# Swapping side chains on an antibody against a DUF427 protein

The target is a DUF427 domain-containing protein from Streptomycetaceae: MTPHSPGTSTGTGTGTGAHRVEVVPGTQHVTVTIDGRVVAESRRPLLLFETGLPVRYYLPPQDVDLSLFEPTDTHTTCPFKGEAAYWTYRGTEGGGGPRPDVVWAYPDPLDTVAEIKDHLSFYDTVADISVKDTD

The starting antibody Fv, with VH and VL each numbered sequentially: VH: QVQLVQSGAEVKKPGASVKVSCRASGYAIADYGVHWVRQAPGQGLEWMGWSLPYLGKTNYTQKFQGRVTLTTDTSINTAYMELSRLRPDDTAVYYCARIGYSEHGFTIDSPWGQGTLVTVSS VL: QSVLTQPPSASGSPGQSVTISCTGTSNDVVRFALISWYQHHPGKAPKLMIYETRFRPSGVPDRFSGSKSGNTASLTVSGLQAEDEADYYCNSEARNGKYVFGGGTKLTVL

The two are predicted to dock like this:
């Protein structure tokens, strides 16, 4: 199903008539680039599948260069995942300015998605997210 | 085409209850749920609450605690907002709107219902 | 009173730009999260113009843009047209999955 929510690029149809969230460990090689700079690289993403939304890659914080980001006071609440916290990409000297609230995580996720605790995900309208399968 | 069509205008006395219906077409209301928003004459928009039929969950502002009941009948693709112990300052246009999902929460997305005027007067 | 503060009115001439602000009072009720903007012509249902602070839904003209700095969000309407005359509301999540609208701004096109 195409999502009716703003901010997603694709969606898949339902199957059950209920909202579902499923977290699956992946082996994909995920590289995240903002304004030409690699900010994250992981071979152990969590894949989050949610009704009506494209797949999201949640990366362990150890695989993200957190020094490039500044936490913000932005918080949102999802009834299915919990309260999200946000980070702004600081930008680079001589590059573009800051990219506000481009990264989110769930520090205390709901039990049904406990696996994503502190894992970071990126807006794909700001970040270039490269995903390659590995064998 | 996706639509929300609401029940017609109502006139009520103080102390009564009103139940506004919101029927979805073009999609299954069970998959999304609805927001409820009202606008009193000369006032701004006021968020009342949302319902999520697939999780059996509701939420609403503290202002309406104990007076509002949000339900959904998925067999007829219809959501309901019931407001009890009506007061004259509950006179407003009441809207339903489809819940829009994002990765972190909800938007109040399209479609919106056409609105239902509820007038409370003695 | 709303915990999101908007100016009660704004105005501009056709072709000009106008910016409408929305300032959070920052407390346990409202965290000034990702901001949505709604256009409301009297007698019609509201319309979502901006979501998650800066994105436009399909069908919304690119002369509408949104931004945030600190606890103030802004809706900018450039190239004003007569049909832009409407009330504009910001909306944000309060804690625990509740939502709140700003008080609204009446935009007049002169």
């Amino acid at each position: 199903m195409t999502p009716h929510s703003p901010g997603t690029s694709t969606g898949t149809g339902t199957g059950t008539g209920a909202h579902r969230v499923e977290v699956v460990p992946g082996t994909q090689h995920v590289t995240v680039t903002i304004d030409g700079r690699v900010v994250a690289e992981s071979r152990r993403p969590l894949l989050l599948f949610e009704t009506g939304l494209p797949v999201r890659y949640y990366l362990p914080p150890q695989d993200v260069d957190l020094s490039l980001f500044e936490p913000t006071d932005t918080h949102t609440t999802c009834p299915f995942k919990g309260e999200a916290a946000y980070w702004t990409y600081r930008g680079t000297e001589g590059g573009g300015g800051p990219r506000p609230d481009v990264v989110w995580a769930y520090p205390d996720p709901l039990d049904t998605v406990a696996e994503i605790k502190d894992h970071l995900s990126f807006y794909d309208t700001v970040a270039d997210i490269s995903v390659k399968d590995t064998d | 085409q996706v639509q929300l069509v609401q029940s017609g205008a109502e006139v009520k006395k103080p102390g009564a209850s009103v139940k506004v219906s919101c029927r979805a077409s073009g999609y299954a209301i069970a998959d999304y749920g609805v927001h409820w928003v009202r606008q009193a004459p000369g006032q701004g928009l006021e968020w009342m609450g949302w319902s999520l039929p697939y999780l059996g969950k509701t939420n609403y502002t503290q202002k309406f605690q104990g007076r509002v009941t949000l339900t959904t009948d998925t067999s007829i693709n219809t959501a309901y907002m019931e407001l009890s112990r009506l007061r004259p300052d509950d006179t407003a246009v009441y809207y339903c709107a489809r819940i829009g999902y994002s990765e972190h929460g909800f938007t109040i997305d399209s479609p919106w219902g056409q609105g239902t005027l509820v007038t409370v007067s003695s | 009173q709303s915990v999101l503060t908007q100016p009660p009115s704004a105005s501009g001439s056709p072709g000009q730009s106008v910016t409408i602000s929305c300032t959070g009072t920052s407390n346990d009720v409202v965290r000034f999260a990702l901001i949505s903007w709604y256009q409301h012509h009297p007698g019609k249902a509201p319309k979502l113009m901006i979501y998650e602070t800066r994105f436009r839904p399909s069908g919304v003209p690119d002369r509408f843009s949104g931004s945030k700095s600190g606890n103030t969000a802004s809706l900018t309407v450039s190239g004003l047209q007569a049909e832009d005359e409407a009330d504009y509301y910001c909306n944000s999540e309060a804690r625990n999955g509740k939502y709140v609208f700003g008080g609204g701004t009446k935009l007049t096109v002169l």

Every structure and effect on binding here comes from a prediction model and its scoring of the interface, not from measurement.

## 1. What do VH A30Q, VH D109Y and VL F55H do?

Together they give a predicted loss. VL F55, in CDR-L2, rests against the target's T125, while VH A30 and D109 have no lasting contact. Histidine is smaller and more polar than phenylalanine and may cover T125 less well, but the variant cannot be placed reliably, so the cause is unclear. The starting design remains the current lead.

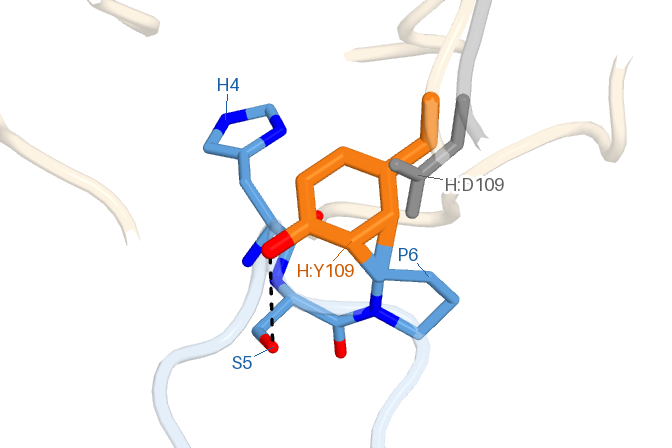
VH D109Y near the target's H4, S5 and P6, with the old side chain gray, the new one orange and target residues blue. In every panel, a dashed line is a polar contact in that particular model; some don't hold up in repeat predictions, and the text doesn't count them.

## 2. How does the design take VH L55F, R98F and D109W?

It is predicted to bind much more weakly, and the swaps are dropped. VH L55, in CDR-H2, lies against the target's F80, whereas R98 and D109 flank CDR-H3 without steadily touching the target. Replacing their charges with bulky rings could distort that loop, though no dependable model of the complex emerges to show it.

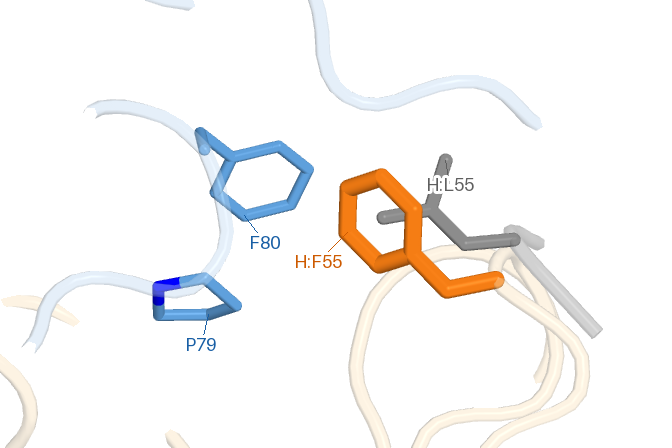
VH L55F beside the target's P79 and F80.

## 3. What comes of VH Y32F, E103K and T107S?

This variant is inferior by the score. Of the three residues, only VH E103 in CDR-H3 holds the target: it forms a salt bridge with R56, leans on W104 and has a backbone hydrogen bond with K81. Lysine would set a positive charge against R56. Repulsion is a plausible cause, but the new binding position is uncertain, and the current lead stays.

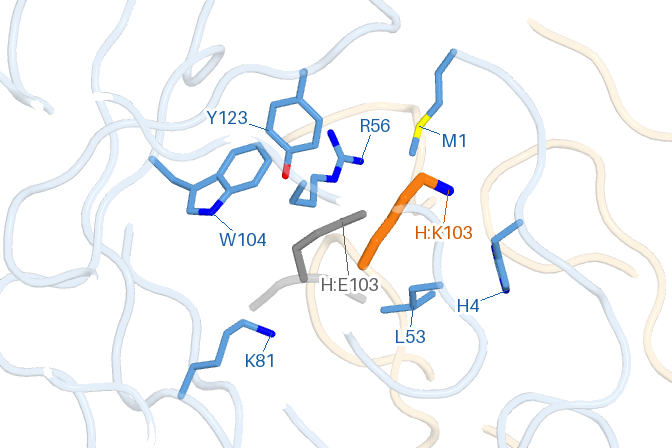
VH E103K among the target's L53, R56, K81 and W104.

## 4. Where do VH L55I and VL E52Y take the design?

The pair brings a predicted loss and is set aside. VL E52, in CDR-L2, both touches the target's Y123 and hydrogen-bonds to it, and a large neutral ring may not manage the same fit. At VH 55, isoleucine keeps a hydrophobic group available for the target's F80. Without a trustworthy docked structure, neither swap can be singled out.

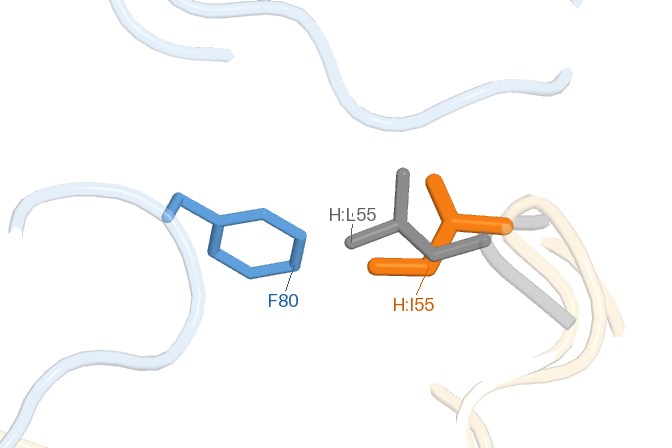
VH L55I by the target's F80, with the variant overlaid on the earlier design's pose.

## 5. What happens with VH L55I and S102T?

The result is a large predicted gain, and this becomes the current lead. VH I55 meets the target's F80 as leucine did, and VH T102, like the serine before it, only grazes the target's L53. The antibody shifts, and VH H104 loses its hydrogen bond to the target's Y86.

These contacts do not explain the gain. Both new residues branch at the beta carbon, which might stiffen their loops in a useful shape. Since I55 is compatible with a gain, VL E52Y becomes the likelier culprit in step 4.

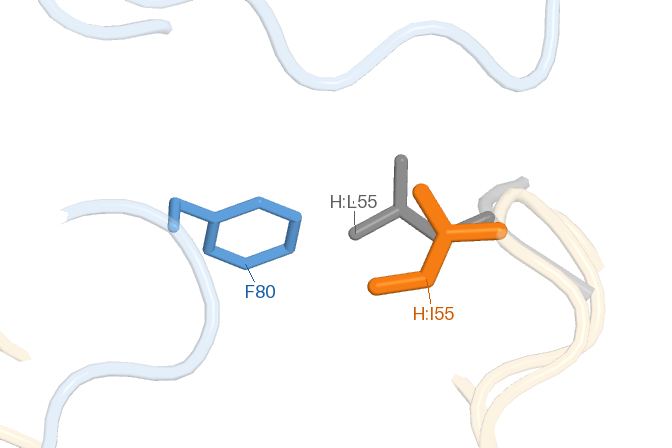
VH L55I next to the target's F80.

## 6. How do VH D31G, VL R54S and VL P57I fare?

They produce a large predicted loss, so none is kept. VL R54, in CDR-L2, hydrogen-bonds to the target's backbone at P100 and D101, a reach serine probably lacks. VH D31 merely skims the target's glycine-rich stretch around G15, and VL P57 has no stable contact. The variant's placement is too uncertain to confirm what breaks.

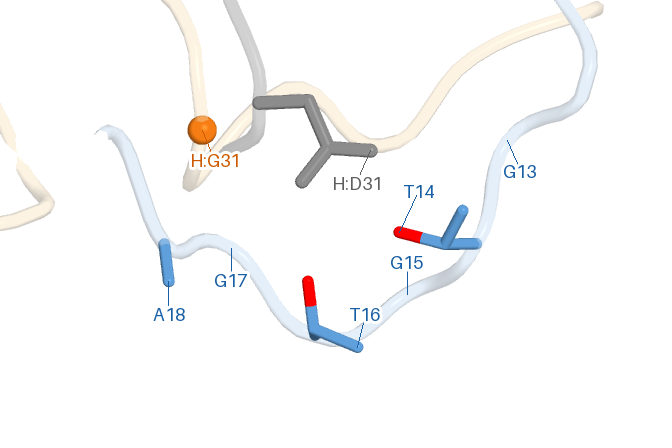
VH D31G near the target's G13 to A18, with the variant overlaid on the earlier design's pose.

## 7. What is the effect of VL F55W and E93Y?

Weaker binding is predicted, and the current lead stands. VL W55 adds the target's V126 to the Y123 and T125 that phenylalanine covers. In CDR-L3, VL Y93 keeps glutamate's contact with the target's T76 and its hydrogen bond to the T77 backbone, but gives up the other contacts with T77.

As the antibody moves, VH W50 leaves the target's P79 and VH H104 leaves T76. The larger rings may gain local surface at the expense of the overall fit.

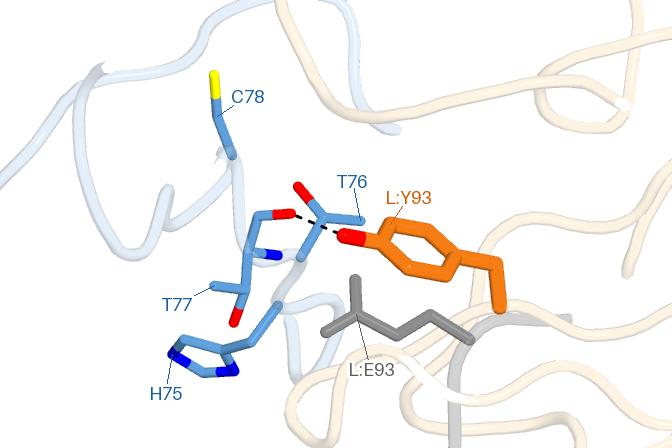
VL E93Y alongside the target's H75, T76, T77 and C78.

## 8. What about VH F106I, VH T107V and VL F55Y?

Predicted binding is essentially unchanged, and the swaps are not carried forward. VH I106 takes over phenylalanine's contact with the target's P79, while VH 107 still has no steady partner. VL Y55 retains the target's Y123 and T125, reaches P3 and adds a hydrogen bond to T125.

Meanwhile, VH E103 trades the target's L53 for W104, and VH H104 slips off T76. The additions and losses may simply cancel.

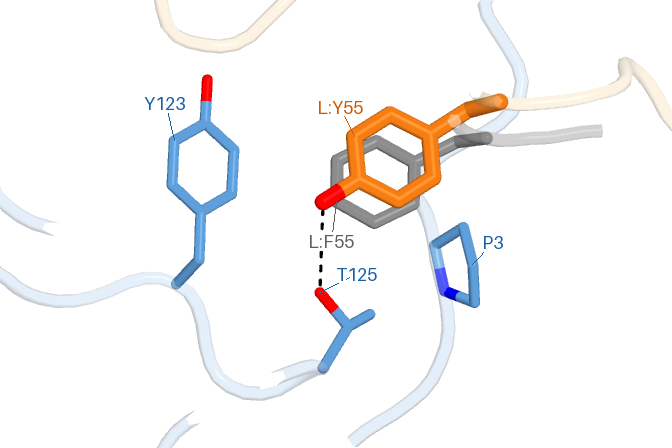
VL F55Y with the target's P3, Y123 and T125.

## 9. What follows from VH H104F, VH D109Y and VL E52Y?

The variant is far inferior by the score and is discarded. VH H104 nestles among the target's T76, Y86, W104 and Y123, and both it and VL E52 hydrogen-bond to Y123. Phenylalanine keeps a ring but has no polar side-chain atoms, so this combination probably disrupts the bonding around Y123. That remains an inference, as the model finds no convincing arrangement.

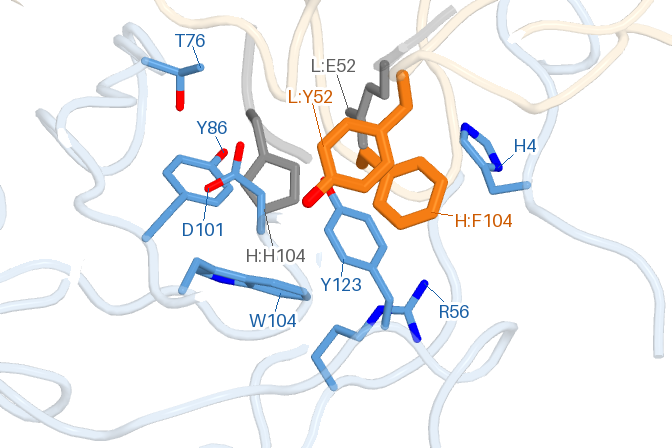
VH H104F and VL E52Y near the target's Y86, W104 and Y123, with the variant overlaid on the earlier design's pose.

## 10. What do VH Y54I, VH F106Y and VL P57G bring?

A predicted loss leaves the current lead in place. VH Y54, in CDR-H2, spans the target's G17, A18, H19 and F80, while isoleucine reaches only H19. VH Y106 hardly meets the target's P79, and VL G57, like proline, makes no steady contact.

In the shifted complex, VH W50 and L52 also leave P79, and VH E103 lies less closely against the target's R56. VH Y101 gains a hydrogen bond to the target's E50, but this and other new contacts apparently cannot offset the uncovering of P79.

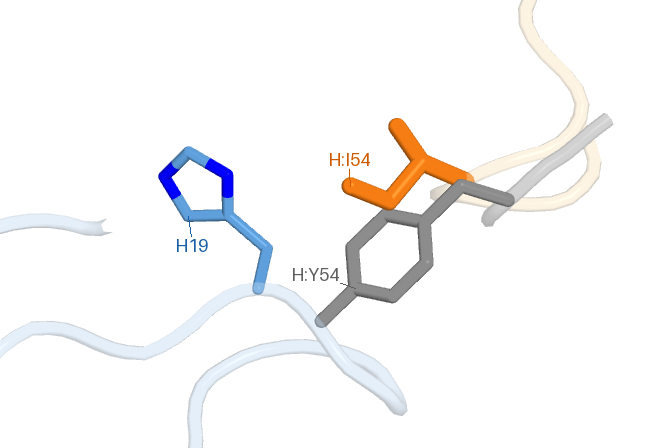
VH Y54I by the target's H19, with the old binder overlaid on the new pose.

## 11. How does the design respond to VH E103I, VH D109N and VL R54S?

Much weaker binding is predicted, and the swaps are dropped. Isoleucine cannot form the salt bridge between VH 103 and the target's R56, and serine again removes the long arm that joins VL 54 to the target's backbone. Either could be costly, but no reliable complex is modelled, and a contribution from VH D109N cannot be excluded.

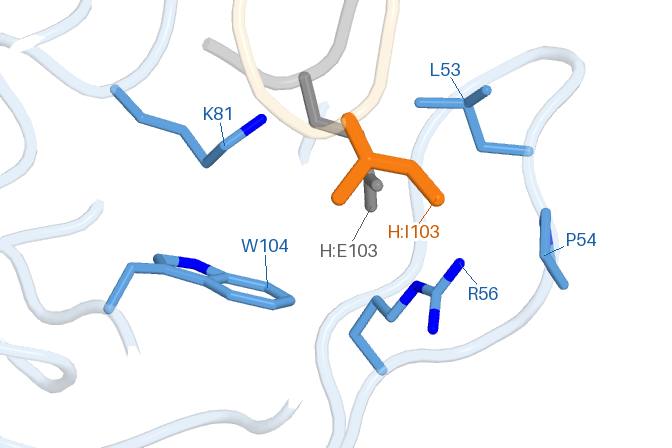
VH E103I facing the target's L53, R56, K81 and W104.

## 12. Where do VH E103D and T107W leave things?

The pair is inferior by the score, so the current lead holds. VH D103 preserves the salt bridge to the target's R56 and the backbone hydrogen bonds with K81 and Y106, while touching W104 instead of L53. VH W107 makes a new contact with the target's P6.

The antibody shifts, however. VH H104 regains its bond to the target's Y86 but loses T76, VH W50 loses P79, and VL F55 loses T125. A shorter acid or a bulkier neighbor may pull CDR-H3 out of its preferred position.

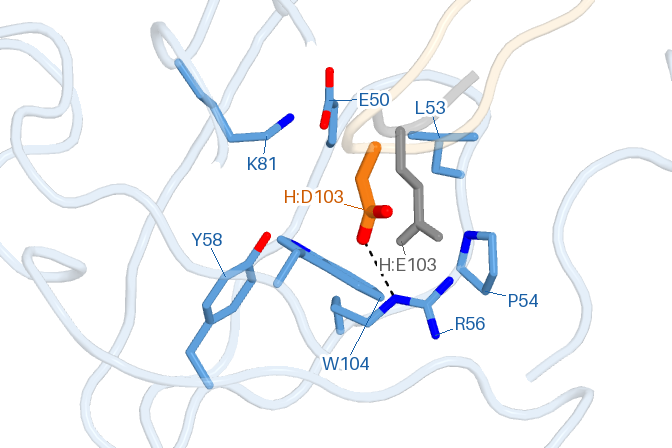
VH E103D among the target's L53, R56, K81 and W104.

## 13. What do VH F106L and D109S change?

They lead to a predicted loss and are not kept. VH L106 still touches the target's P79, and VH S109 has no more contact than aspartate did. The bond from VH H104 to the target's Y86 returns, while VH W50 again parts from P79. Looser packing around that proline may matter, but the contacts offer only a thin explanation.

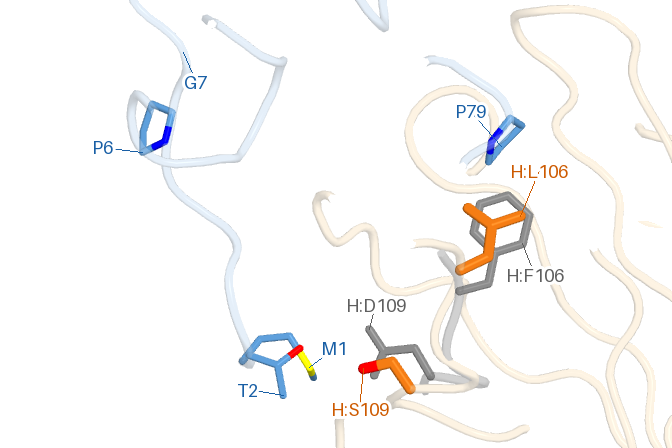
VH F106L and D109S with the target's M1, T2, P6, G7 and P79.

## 14. How do VH A28T, VL E52R and VL Y99E play out?

The predicted loss is large, and the current lead is unchanged. VH A28 only brushes the target's G15, as VL Y99 does T77. The firmest contact at stake is the hydrogen bond from VL E52 to the target's Y123, where arginine replaces an acceptor with a longer, positive donor. It is a reasonable suspect, although the variant has no well-defined position on the target.

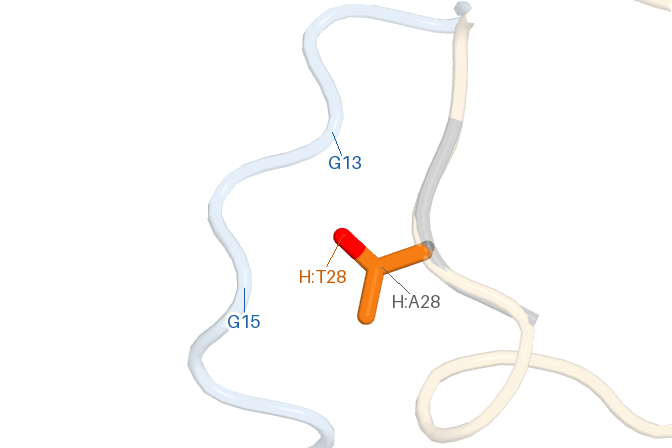
VH A28T near the target's G13 and G15, with the variant overlaid on the earlier design's pose.

## 15. What results from VH Y54D, VL P57L and VL E93Q?

This design is predicted to bind much more tightly and becomes the current lead. VH D54 gives up most of tyrosine's packing, keeping the target's G17, but hydrogen-bonds to the backbone of A18 and H19. A carboxylate suits exposed backbone NH groups in a way that the isoleucine of step 10 cannot.

VL L57 reaches the target's P3, and the antibody moves so that VH L52 and F106 both gain F80. VL Q93 retains the same T76 contact and T77 backbone bond as the tyrosine of step 7, so those alone cannot explain the different outcomes. The credit belongs to the three swaps jointly.

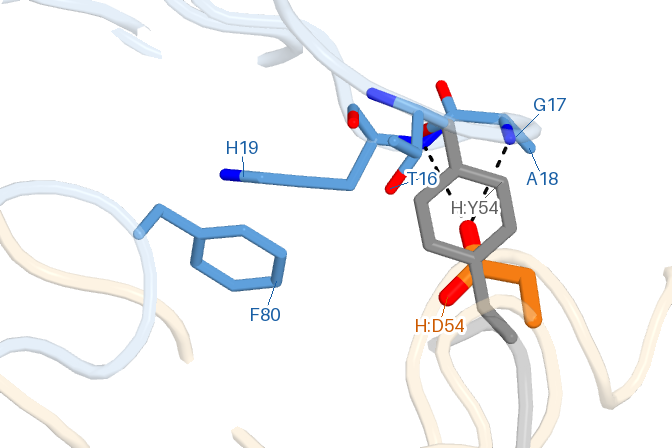
VH Y54D beside the target's T16, G17, A18, H19 and F80.

## What the predictions favor against this target

The best design overall comes from step 15 and is far superior to the start by the score, with a confidently modelled interface. It carries VH Y54D, L55I and S102T, plus VL P57L and E93Q.

Its sequence is: VH: QVQLVQSGAEVKKPGASVKVSCRASGYAIADYGVHWVRQAPGQGLEWMGWSLPDIGKTNYTQKFQGRVTLTTDTSINTAYMELSRLRPDDTAVYYCARIGYTEHGFTIDSPWGQGTLVTVSS VL: QSVLTQPPSASGSPGQSVTISCTGTSNDVVRFALISWYQHHPGKAPKLMIYETRFRLSGVPDRFSGSKSGNTASLTVSGLQAEDEADYYCNSQARNGKYVFGGGTKLTVL

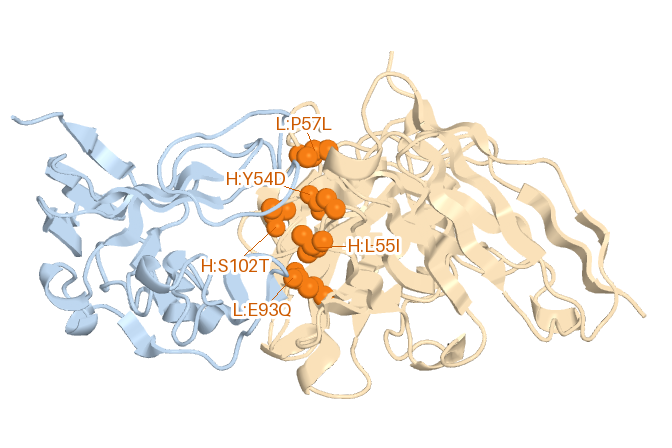
The whole final complex, with the target pale blue, the binder pale orange and side chains that differ from the start as orange spheres.

The predictions favor hydrophobic cover over the target's P79 and F80, supplied by VH W50, L52, I55, Y101 and F106. Every step that strips VH W50 from P79 gives a predicted loss. Nearby, the best design offers a small hydrogen-bond acceptor, VH D54, to the target's A18 and H19 backbone.

Elsewhere, the favored side chains are polar. Glutamate at VH 103 pairs with the target's R56. Histidine at VH 104 fits among the target's Y86, W104 and Y123, and shares the bonding to Y123 with glutamate at VL 52. Arginine at VL 54 reaches the target's P100 backbone, while neutral glutamine serves at VL 93 against T76 and T77. A modest aromatic ring at VL 55 covers the target's Y123 and T125.

Because every swap comes in combination, the warnings are provisional. The predictions argue against replacing VH E103, VH H104, VL E52 or VL R54, and against bulk that adds a contact while unseating others. They also counsel leaving VH D109 alone: it has no steady contact with the target, yet every variant that changes it is predicted to bind more weakly.